# Tuning a minibinder against ATP synthase subunit delta

The target is ATP synthase subunit delta from Myxococcota.

Target sequence: MIPGSLARRYARALLQLADTPIQREIFGRDIASFVRVAATHELGKPSLMDVLDSGAYLVAERRAILQKVLERMSLDATVAKFLLFVFERGRIAGVPQIAGQYAEMSDALSGRVHAKLTSARPLPADAVNKIKAALERATGKTILIESAVDPELIGGVVTQVGSVVYDGSLKTQLGNIRNSLRG

Starting binder: MSDEEFDEAIRRLKEMYRKMNPEEREELEAYLEREIEEARRRGGGDDEDELENLDIMYFIALQMS

All structures and binding effects here were computed, and none has been tested experimentally.

## Step 1: E52→D + F59→Y

Binder E52 touched target L6, hydrogen-bonded to Y10 and formed a salt bridge with R91, while binder F59 sat against target L17, K81, F82 and F85. The pair was inferior by the score, so the starting design remained the baseline.

The shorter D52 lost the Y10 bond. Y59 hydrogen-bonded to the backbone of F82 but lost K81. Either swap could have been responsible.

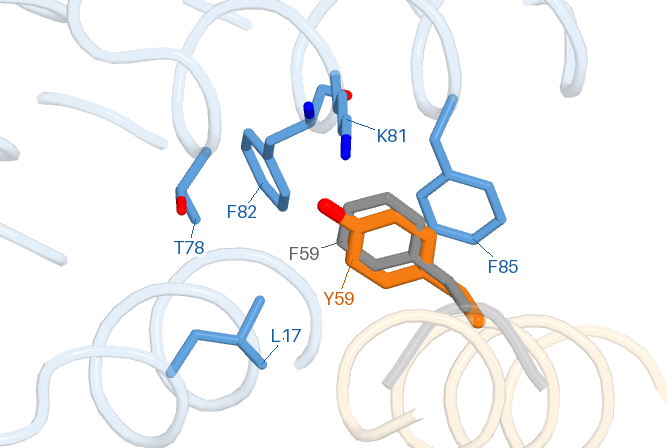
F59→Y beside target L17, K81, F82 and F85, with the old side chain gray, the new one orange and target residues blue. These views use one predicted model apiece and draw its polar contacts as dashes; only those that persist from model to model count as bonds in the text.

## Step 2: S2→T + D55→M

The backbone of binder S2 hydrogen-bonded to target R9. Binder D55 lay against target F85 and R89, pairing with the latter's charge. The modelled interaction got stronger, and both swaps entered the baseline.

T2 only grazed R9. M55 gave up the salt bridge but kept both neighbors, and binder E52 gained packing against target Y10. Methionine may suit the aromatic F85 better than a carboxylate does, though neither swap was tried alone.

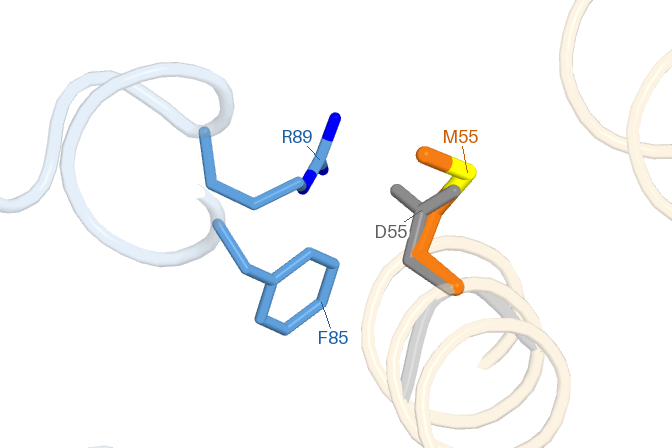
D55→M with target F85 and R89.

## Step 3: D7→W + E52→Q

Binder D7 formed a salt bridge with target R12 and a backbone hydrogen bond to Q16. Binder E52 contacted target L6, Y10, R89 and R91. This version was a far poorer predicted binder and was dropped.

It could not be placed reliably on the target. Removing acids that faced arginines was a plausible cause, as was tryptophan's bulk.

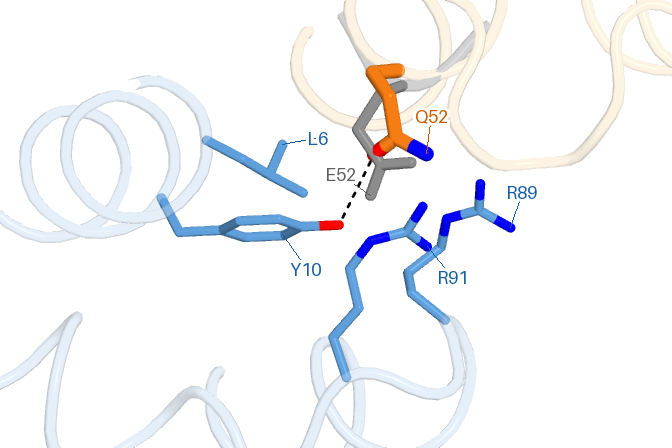
E52→Q with target L6, Y10, R89 and R91.

## Step 4: F59→V

Binder F59 nestled among target L17, K81, F82 and F85. Valine was predicted to destabilize the complex severely, and F59 stayed.

No dependable binding arrangement emerged. A small, branched side chain probably could not cover the hydrophobic patch that the ring had spanned.

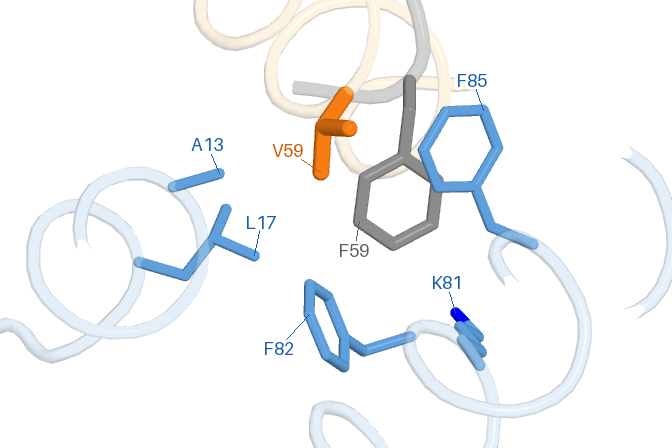
F59→V among target A13, L17, K81, F82 and F85.

## Step 5: D7→Q + M55→I

Binder D7 engaged target R12 and Q16, and binder M55 rested on target F85 and R89. The swaps were predicted to weaken binding and were discarded.

I55 kept the same partners. Q7 hydrogen-bonded to R12 in place of the salt bridge, and binder D3 lost its own bridge to R12. Reduced charge pairing may explain the result, but isoleucine's shape could also have mattered.

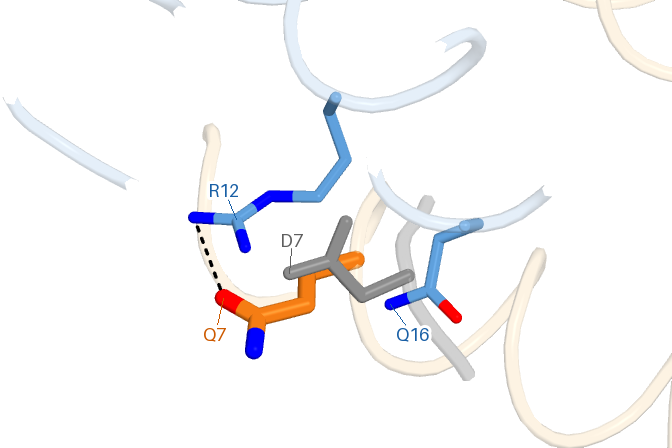
D7→Q near target R12 and Q16.

## Step 6: D3→R + F59→M

Binder D3 formed salt bridges with target R8, R9 and R12, while binder F59 covered the target's patch around F82 and F85. By the score, the variant was far inferior, leaving the baseline unchanged.

Its position on the target was uncertain. Arginine among arginines would be expected to repel, and methionine lacks a flat ring, so either swap might have sufficed.

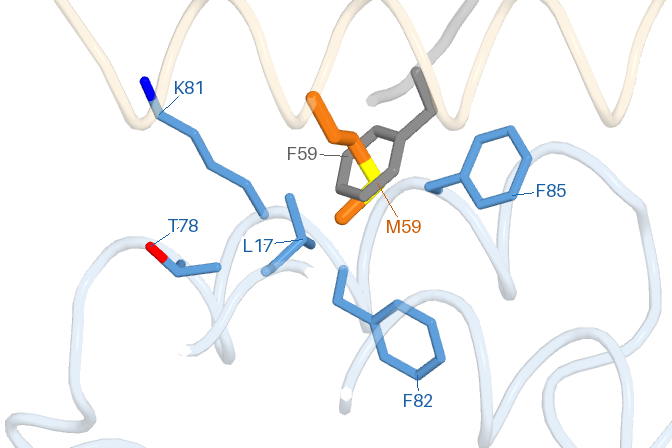
F59→M near target L17, K81, F82 and F85.

## Step 7: M55→W + F59→I

Binder M55 touched target F85 and R89, and binder F59 touched target L17, K81, F82 and F85. The modelled interaction got much weaker, so neither swap was kept.

W55 added contact with target E88 and a hydrogen bond to the F85 backbone, but I59 retained only F85. Given the valine result, poor coverage at position 59 was the likelier cause.

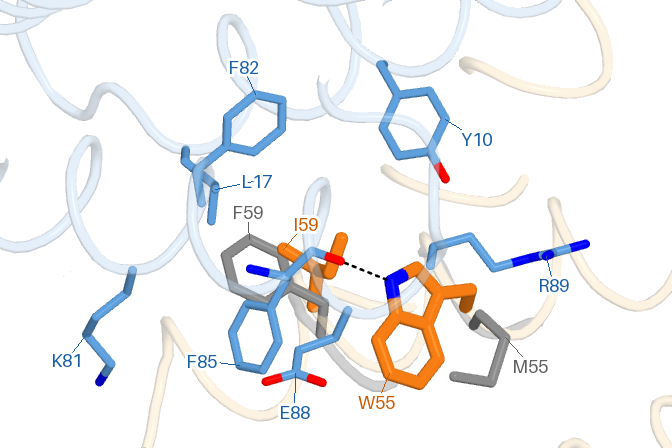
F59→I and M55→W with target Y10, L17, K81, F82, F85, E88 and R89.

## Step 8: D3→Q

Binder D3 paired with the charges of target R8, R9 and R12. Glutamine made a poorer predicted binder, and the baseline held.

Q3 merely leaned against R8, and binder D7 lost its bond to target Q16. A neutral amide apparently could not replace an acid in this positive cluster.

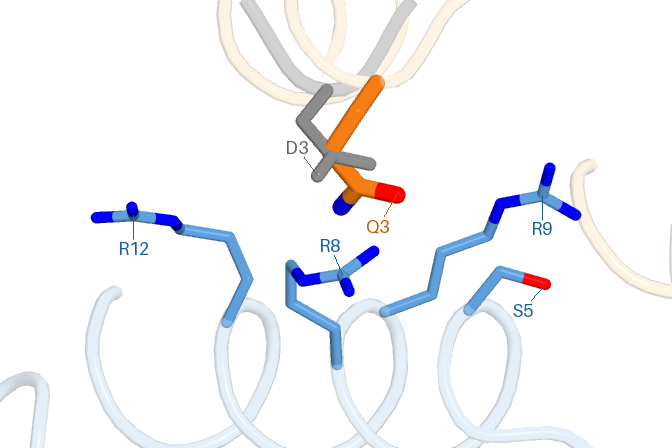
D3→Q with target S5, R8, R9 and R12.

## Step 9: E52→I

Binder E52 lay against target L6 and Y10, hydrogen-bonded to Y10, and bridged to R89 and R91. Isoleucine was predicted to weaken binding sharply and was rejected.

Of those contacts, only L6 survived. The carboxylate's polar interactions therefore seemed to carry most of this position's value.

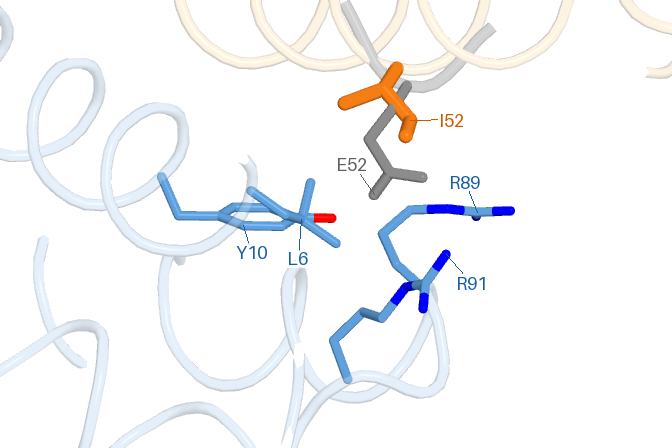
E52→I with target L6, Y10, R89 and R91.

## Step 10: L51→F + E52→R

Binder L51 just brushed target R89, whereas binder E52 was tied to target Y10, R89 and R91. Together the swaps were predicted to destabilize the complex greatly, and both were abandoned.

Modelling gave no trustworthy placement. R52 likely repelled the target arginines, while the effect of F51 could not be separated out.

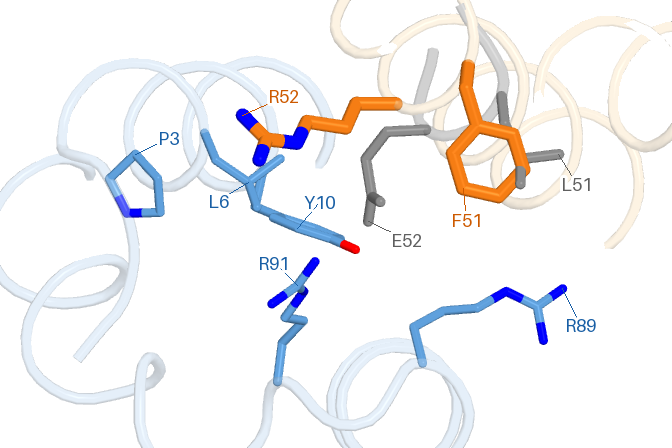
E52→R and L51→F near target L6, Y10, R89 and R91.

## Step 11: E52→K

Binder E52 again started with its Y10 hydrogen bond and salt bridges to target R89 and R91. The lysine variant was far inferior by the score, so glutamate remained.

Here charge reversal alone left the binding arrangement unresolved. Every replacement so far was consistent with a need for negative charge and enough reach.

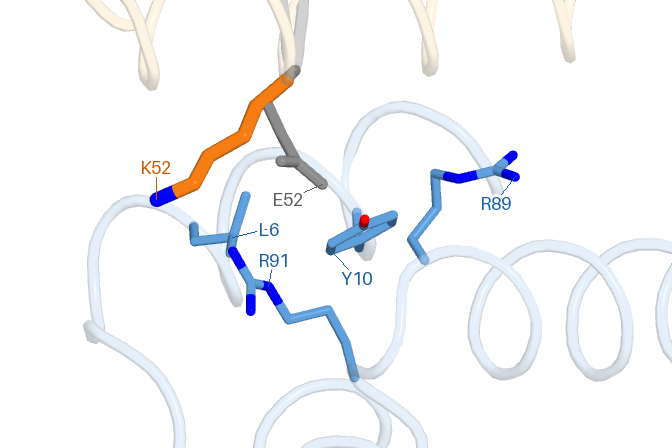
E52→K with target L6, Y10, R89 and R91.

## Step 12: F6→M + I10→F

Binder F6 rested on target R9, and binder I10 on target Q16. The result was a much poorer predicted binder and was not carried forward.

M6 kept R9, while F10 contacted target R9, R12 and A13. New polar contacts appeared elsewhere, but the binder's M1–R9 hydrogen bond and its D3–R9 and D7–R12 salt bridges to the target disappeared. The new ring may have crowded those arginines.

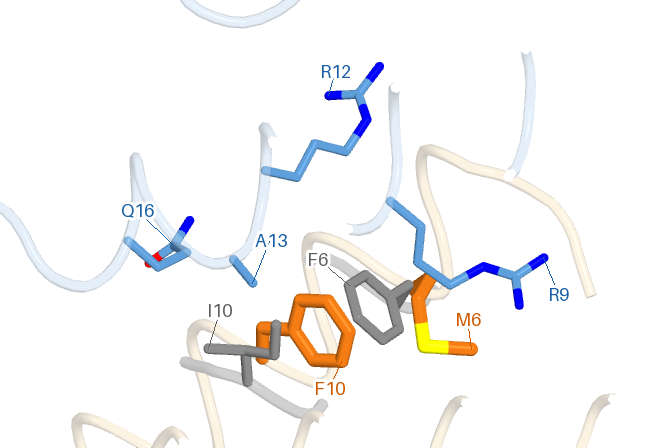
I10→F and F6→M with target R9, R12, A13 and Q16.

## Step 13: D3→T

Binder D3 was the acid facing target R8, R9 and R12. With threonine the modelled interaction got weaker, and D3 was retained.

T3 scarcely reached R8, and binder M1 and D7 lost backbone hydrogen bonds to the target. Binder D49 picked up target R9, apparently without making up for the missing charge.

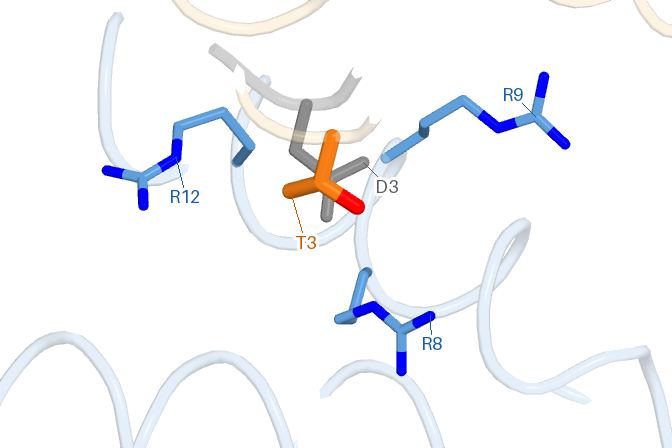
D3→T near target R8, R9 and R12.

## Step 14: K14→H + Q63→W

Binder K14 hydrogen-bonded to the backbone of target Q16, and binder Q63 lay along target L17 and K81. The combination was predicted to destabilize the complex, so the baseline stood.

H14 still bonded to Q16, and W63 extended to target A77 and T78. Meanwhile binder D3 lost target R12, and binder D7 traded its Q16 bond for a bridge to R8. These mixed changes offered no clear explanation.

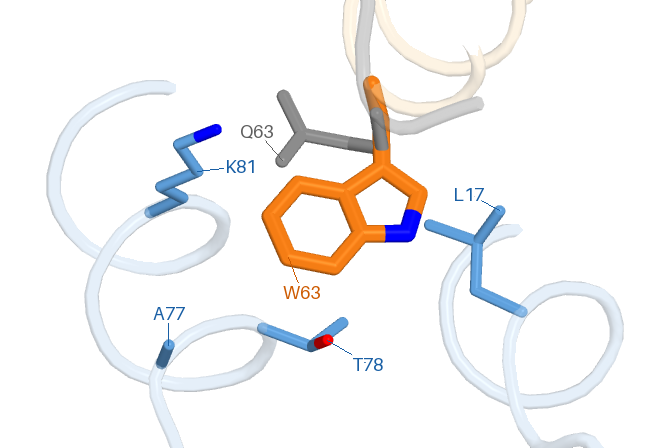
Q63→W with target L17, A77, T78 and K81.

## Step 15: M16→E + E48→T

Neither binder M16, in the first helix, nor binder E48, in a loop, had a steady target contact. The pair was superior by the score and became part of the baseline.

The new residues made no lasting contact either, but binder D47 gained salt bridges to target R89 and R91. A shift in the loop could explain this, although neither swap was isolated.

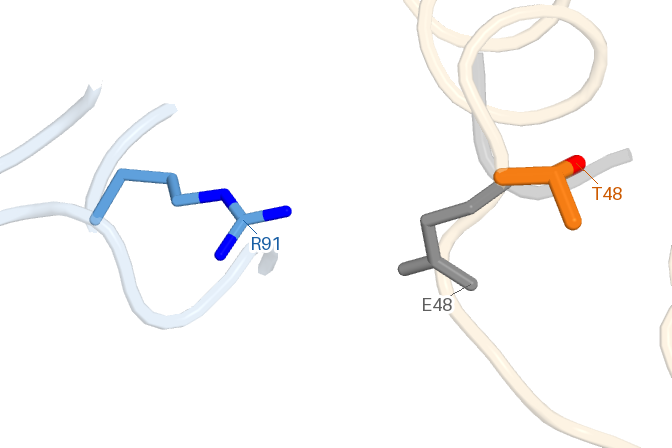
E48→T with target R91.

## Step 16: I60→F

Binder I60 sat against target A13 and L17. Phenylalanine was predicted to strengthen binding and was kept.

F60 held both contacts and added target Q16. Binder F59 released L17 and binder D7 lost its Q16 bond, while binder D3, F6 and D7 gained contacts with target S5, R12 and R8, respectively. The larger ring probably made better use of the space over small A13.

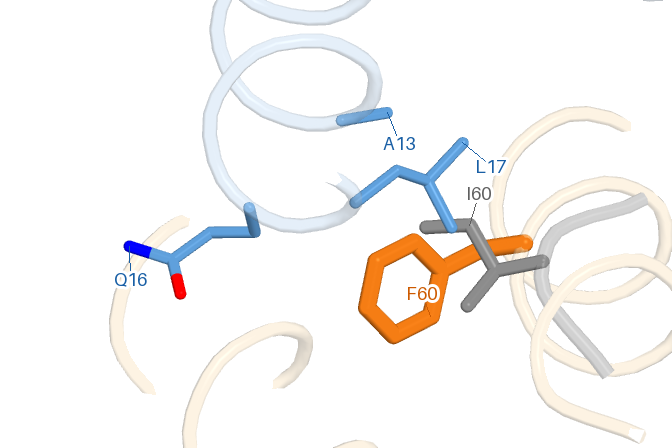
I60→F with target A13, Q16 and L17.

## What this target wants

The best design combined S2→T, M16→E, E48→T, D55→M and I60→F. It was a far better predicted binder than the start, with a confidently modelled interface.

Final binder: MTDEEFDEAIRRLKEEYRKMNPEEREELEAYLEREIEEARRRGGGDDTDELENLMIMYFFALQMS

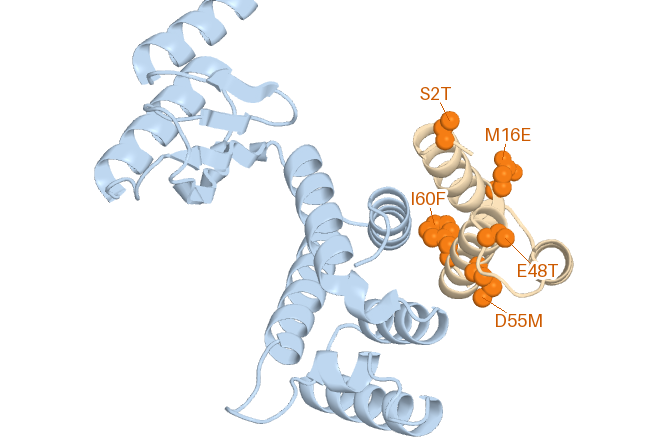
The final complex, with the target pale blue, the binder pale orange and side chains that differ from the start as orange spheres.

The predictions favor a hydrophobic center on the binder's third helix, with F59 against target K81, F82 and F85, and F60 over target A13, Q16 and L17. Binder M55 and the unvaried I56 add packing around target F85, though the evidence for methionine comes only from paired swaps.

Around that center, they favor acids facing the target's arginines. Binder D3, and less certainly D7, suit the R8, R9 and R12 cluster. Binder E52 reaches target Y10, R89 and R91, supported by D47.

The predictions argue against neutral or positive residues at binder positions 3 and 52, and against non-aromatic replacements for F59. Extra bulk needs care: it helped in the model at position 60, but designs with new aromatics at 7, 10, 51, 55 or 63 all fared worse, each alongside another swap.